Researcher: The target is an EthD domain-containing protein from Actinomycetes.

Target sequence: MVKLVILLKRAPGMSLEEFAAYHRDHHAVLIDSVPETARYIRKSAFSYVADDSAPYDGIVEIWFESDADRVAFFSSESYQNVIRPDEKNFVDPDSVALMVTTERITIGA

Starting nanobody, numbered sequentially along the chain: EVQLVESGGGLVQAGESLRLSCAASGSIADMAAAGWYRQPPGKQREGVAAILKDGKTTYAESVKGRFAISKANAKNTVYLQMNSLRPEDTAVYYCKVHLGGRAYWGQGTQVTVSS

The predicted pose of the binder on its target:
């Protein structure tokens, strides 16, 4: 099990409310709709920050069964042609910090 | 809210075609996306095809070139044209529509492809 963590800021000119709404109503729908999601993504979560005092605006967490599945998802036609082009509508591309991790659950396992 | 009813399933021979319909009880003009999913016998449900509000389509690799998703907003209907059917396409097919911040599912229609 591999966990991808992405930290990002909203596109310039958006409010936090607009950012959250765009992700919820548009971007998350695109991700849920493409066939590769059911094939490769085991779990995902998007965290919206509580206020402007946070150093980022959103946290993406995606669980894959293997690193090969992670690579396959992001190299897929659906990601490249549908999901990735939509990111510019609500994400500042210069803000993105991406980490491939392994998760150890310390409480609640 | 919105109810979805799939139709057009049945028993066919390998190499034949079927057209599935997903009729919505209300307008789908403002849907964010619609898609078809299938559950083969004894397997997990898998994505087949999707059509977005702007008309872009995406397909599972196993069905590319054989299946085509489309929509008719005036009829509140999403279609799946299935050509060159194979026994491994045998499944219950489900329609899903994202509308008004919610996802709606149909009850499913059986497609059986004999060799």

Modeller: All structures and binding effects here are computed predictions, not measurements.

Researcher: What does K96S in the nanobody's CDR3 do?

Modeller: Lys96 forms a salt bridge with the target's Asp32. The mutation is predicted to destabilize the complex greatly, and no reliable pose emerges. Serine is short and neutral, so it probably cannot replace that pairing.

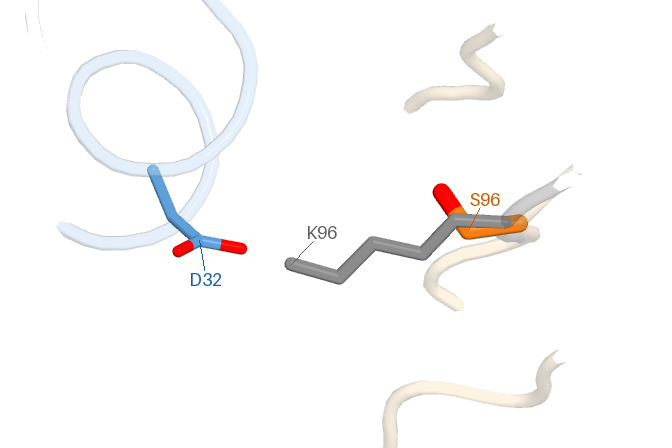
K96S beside target Asp32, overlaid on the baseline pose, with the old side chain gray, the new one orange and target residues blue. These views use one predicted model apiece and draw its polar contacts as dashes; the description keeps to bonds found in a majority of the models.

Researcher: And K96R, which keeps the charge?

Modeller: This alters the same partner of target Asp32. Predicted binding is reduced, and the pose is uncertain. Charge alone seems insufficient; arginine's broad, flat tip may fit less well than lysine's compact amine.

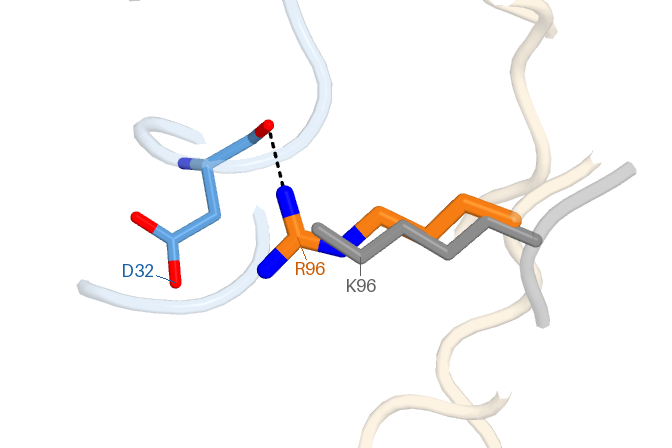
K96R beside target Asp32.

Researcher: What about Y59P+K96G?

Modeller: Tyr59, in CDR2, grazes the target's Pro35 and Glu36, while Lys96 pairs with its Asp32. Predicted binding falls sharply, with no dependable pose. Losing the salt bridge could be enough, but proline may also distort the backbone, and the effects cannot be separated.

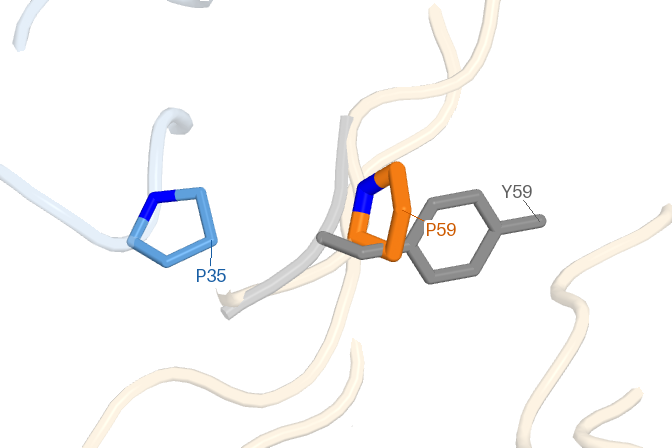
Y59P near target Pro35, overlaid on the baseline pose.

Researcher: How does H98A fare?

Modeller: His98, in CDR3, rests against the target's Val29 and Asp32 and hydrogen bonds to the latter. Alanine is predicted to destabilize the complex severely, leaving its placement in doubt. A methyl group presumably supplies neither the ring's packing surface nor its polar bond.

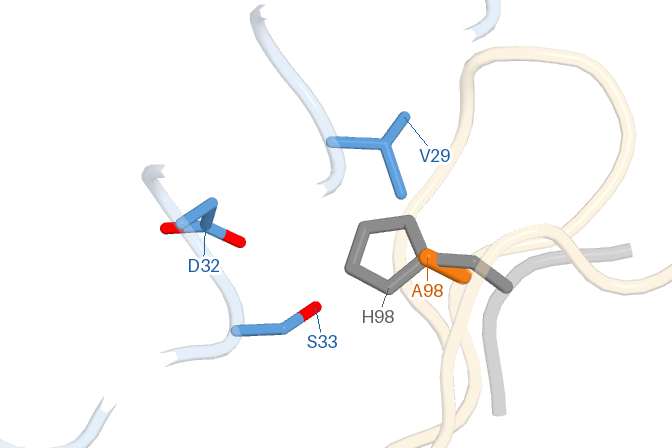
H98A with target Val29, Asp32 and Ser33.

Researcher: What happens with A50L?

Modeller: Ala50, in CDR2, sits against the target's Ser33. Predicted binding is much reduced, and the candidate has no trustworthy pose. If even alanine reaches the target helix here, leucine probably crowds it.

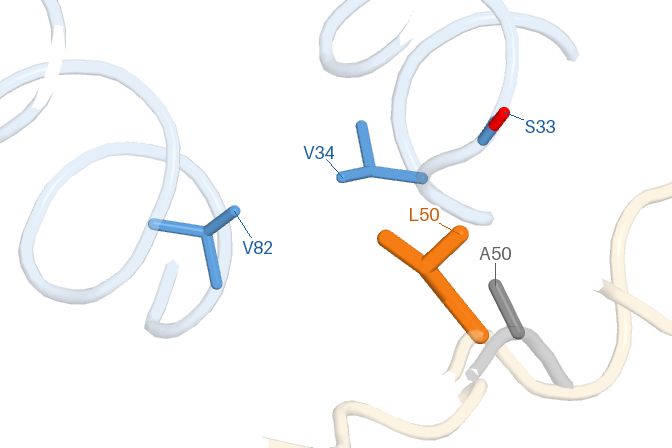
A50L with target Ser33, Val34 and Val82.

Researcher: And K56S, also in CDR2?

Modeller: Lys56 only brushes the target's Asn81. The mutation is predicted to destabilize the complex, and the binding mode is unclear. So faint a contact does not readily explain the loss.

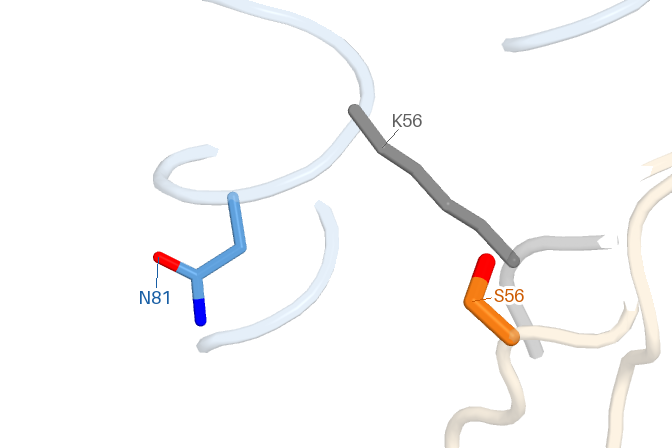
K56S beside target Asn81.

Researcher: What does L52W do?

Modeller: Leu52, in CDR2, nestles against the target's Leu30 and Val82. Predicted binding drops steeply, without a convincing pose. The patch is hydrophobic, but tryptophan's double ring may be too large for it.

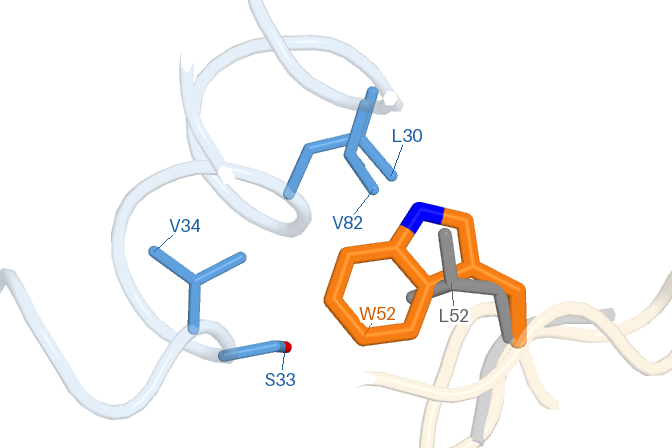
L52W with target Leu30, Ser33, Val34 and Val82, overlaid on the baseline pose.

Researcher: What about G101A in CDR3?

Modeller: Gly101 makes no lasting contact with the target. Predicted binding is greatly improved, and this candidate becomes the baseline. Ala101 packs against target Arg24, and the binder's Lys96 adds a hydrogen bond to the backbone of target Asp32. The methyl likely provides packing surface and may also steady the loop, since alanine is less flexible than glycine.

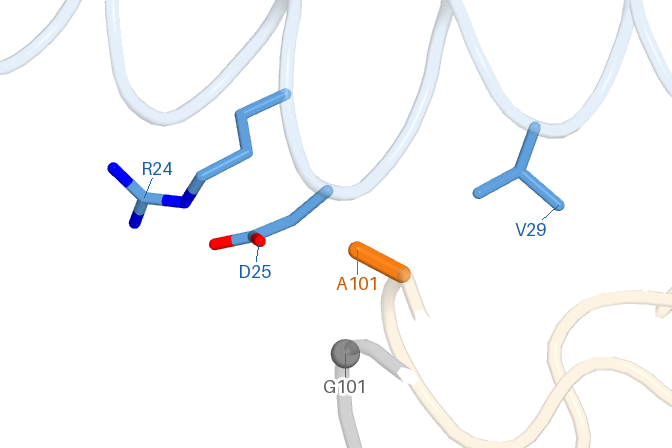
G101A with target Arg24, Asp25 and Val29.

Researcher: With Ala101 in place, how does T58R do?

Modeller: In this baseline, Thr58 of CDR2 lies against the target's Ser78. Arginine is predicted to destabilize the complex strongly, and no pose can be assigned with confidence. A long, charged side chain probably fits poorly beside the target's nonpolar Val34 and Pro35.

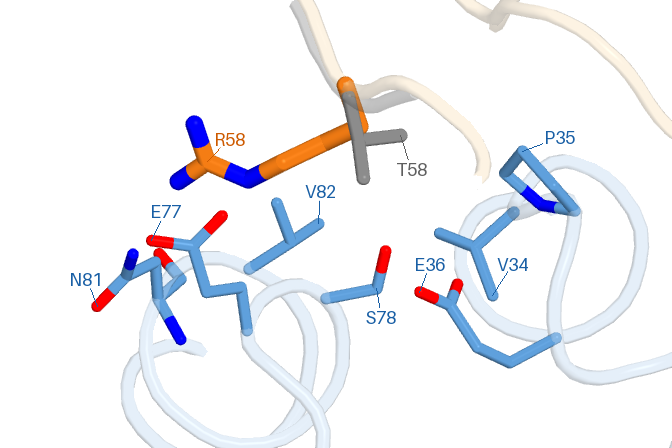
T58R among target Val34, Pro35, Ser78 and Val82, overlaid on the baseline pose.

Researcher: And T58Q+H98Y?

Modeller: Thr58 touches target Ser78, while His98 packs against target Val29 and Asp32 and hydrogen bonds to Asp32 and Ser33. Predicted binding is far below the baseline's. Gln58 hydrogen bonds to Ser78 and packs against it and Val82. Tyr98 keeps the Val29 and Asp32 contacts but loses the Ser33 bond, and Lys96 loses its backbone bond. The larger side chains may disturb the fit despite the new contacts, though neither can be blamed individually.

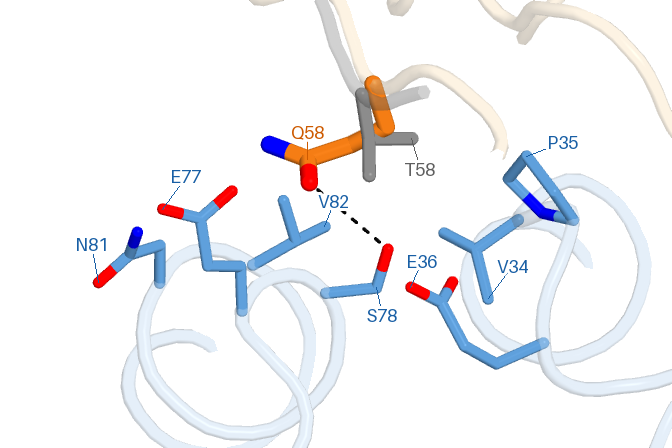
T58Q among target Val34, Pro35, Ser78 and Val82.

Researcher: What does Y59F change?

Modeller: Tyr59 skims the target's Pro35 and Glu36. Predicted binding is essentially unchanged, so the baseline keeps tyrosine. Phenylalanine makes the same faint contacts, suggesting that the hydroxyl contributes little.

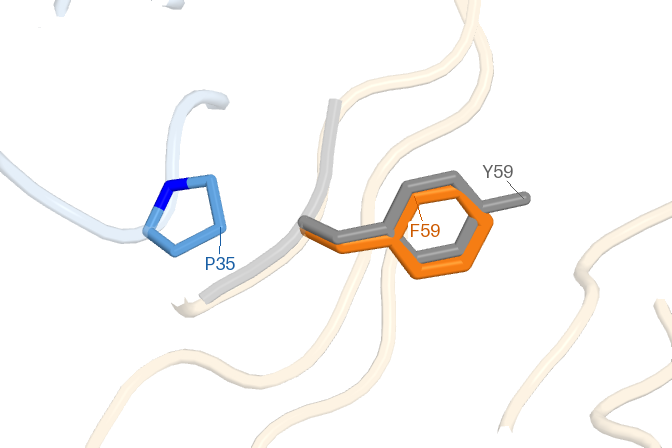
Y59F near target Pro35.

Researcher: How about Y59K+K96R?

Modeller: Tyr59 makes those marginal contacts, and Lys96 holds target Asp32 by both salt bridge and backbone hydrogen bond. The pair is predicted to destabilize the complex. Lys59 remains barely in touch with target Pro35 and Glu36, while Arg96 keeps the salt bridge but not the backbone bond. That fits the earlier result for arginine alone, although Lys59 may share responsibility.

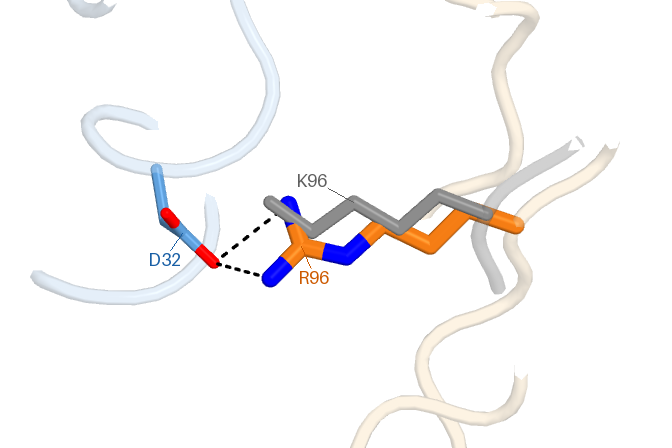
K96R, from Y59K+K96R, beside target Asp32.

Researcher: What happens with T58V?

Modeller: It replaces the threonine lying against target Ser78. This mutation is predicted to stabilize the complex and joins Ala101 in the baseline. Val58 packs against the target's Val34 and Pro35. Valine keeps threonine's branched shape but has a methyl in place of the hydroxyl, which probably suits these nonpolar neighbours. The gain comes even though Lys96 loses its backbone hydrogen bond, so that bond alone does not decide the outcome.

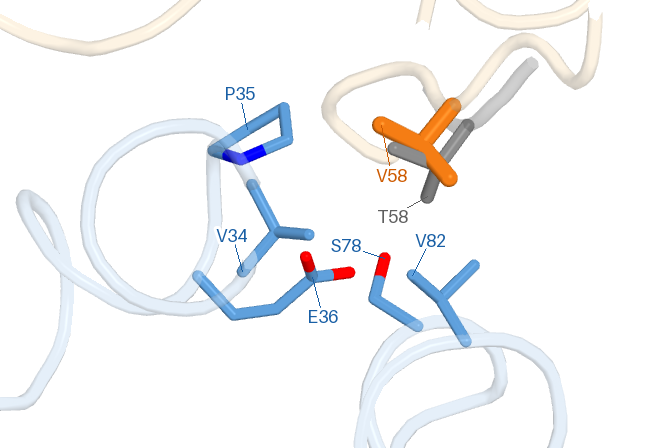
T58V with target Val34, Pro35, Glu36, Ser78 and Val82.

Researcher: And L52F+L99F?

Modeller: Leu52 contacts the target's Leu30 and Val82, whereas Leu99, in CDR3, has no persistent target contact. Predicted binding is improved, and both mutations enter the baseline. Phe52 keeps leucine's partners and also reaches target Ser33 and Val34. Lys96 regains its backbone bond, and His98 recovers its hydrogen bond to Ser33. A single ring plausibly fills space that tryptophan overfills. Phe99 still makes no steady contact, but it could influence the loop, so the gain belongs to the pair.

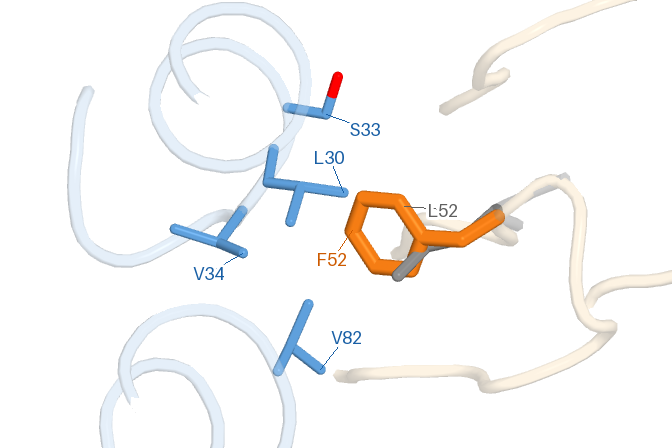
L52F with target Leu30, Ser33, Val34 and Val82.

Researcher: What does K96L do on this baseline?

Modeller: Lys96 again engages both the side chain and backbone of target Asp32. Leucine is predicted to destabilize the complex. It makes no stable target contact, and the bond from His98 to target Ser33 disappears too. Hydrophobic bulk apparently cannot stand in for the charged amine.

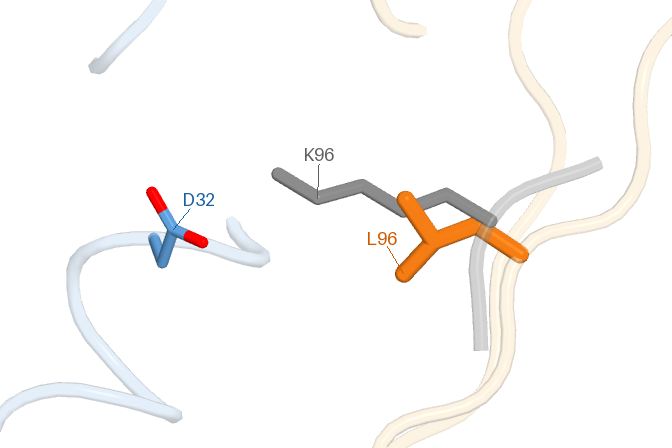
K96L beside target Asp32.

Researcher: And F52M+K96D?

Modeller: Phe52 covers the target's Leu30, Ser33, Val34 and Val82, and Lys96 pairs with its Asp32. Predicted binding is greatly reduced, with no credible pose. Asp96 likely repels target Asp32, and flexible methionine may pack less snugly than the ring, but their separate shares are unknown.

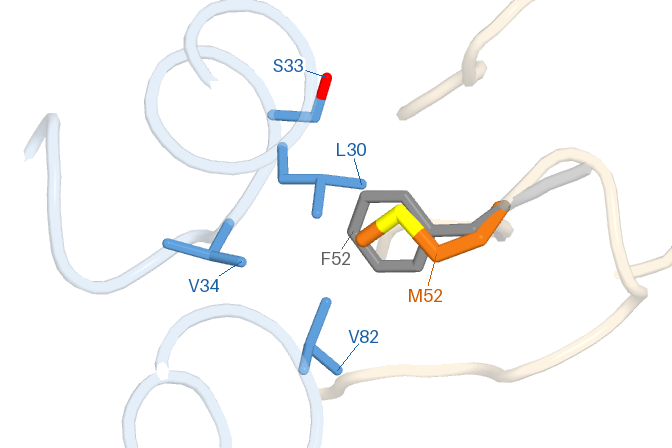
F52M with target Leu30, Ser33, Val34 and Val82, overlaid on the baseline pose.

Researcher: Which design comes out best overall?

Modeller: The one carrying L52F+T58V+L99F+G101A. Its predicted binding is much improved over the start, and its interface is modelled with confidence.

Final sequence: EVQLVESGGGLVQAGESLRLSCAASGSIADMAAAGWYRQPPGKQREGVAAIFKDGKTVYAESVKGRFAISKANAKNTVYLQMNSLRPEDTAVYYCKVHFGARAYWGQGTQVTVSS

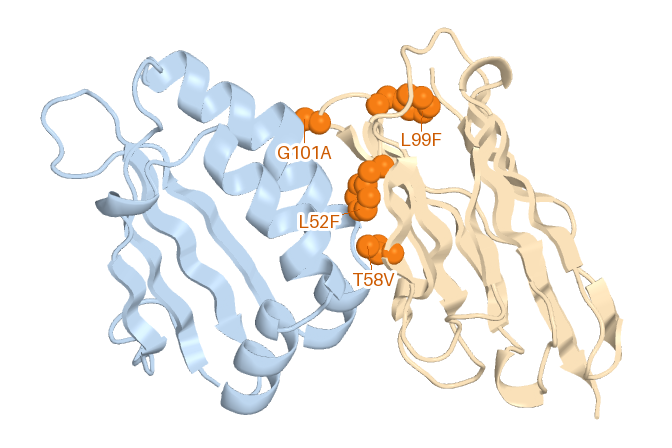
The final complex, with the target pale blue, the binder pale orange and side chains that differ from the start shown as orange spheres.

Researcher: What does this target want from a binder?

Modeller: The predictions favor precise polar contacts around the target's Asp32. The binder's Lys96 supplies a salt bridge and a backbone hydrogen bond, and framework Tyr37 also bonds to that backbone. His98 hydrogen bonds to Asp32 and Ser33 while packing against Val29. Every candidate that replaces Lys96 or His98 has reduced predicted binding, even with arginine at 96.

Alongside these, they favor nonpolar side chains of the appropriate size: Phe52 against target Leu30, Ser33, Val34 and Val82; Val58 against target Val34, Pro35 and Ser78; and Ala101 against target Arg24. Phe52's benefit is seen only together with Phe99.

In the final model, the binder's Lys56 hydrogen bonds to the backbone of target Asn81, and serine is disfavored there. Framework Lys64 forms a salt bridge with target Glu77, though its importance is untested. Binder position 59 accepts tyrosine or phenylalanine.

The predictions argue against excess bulk in the binder, namely leucine at 50, tryptophan at 52 and arginine at 58, and against removing or reversing the positive charge that faces the target's Asp32.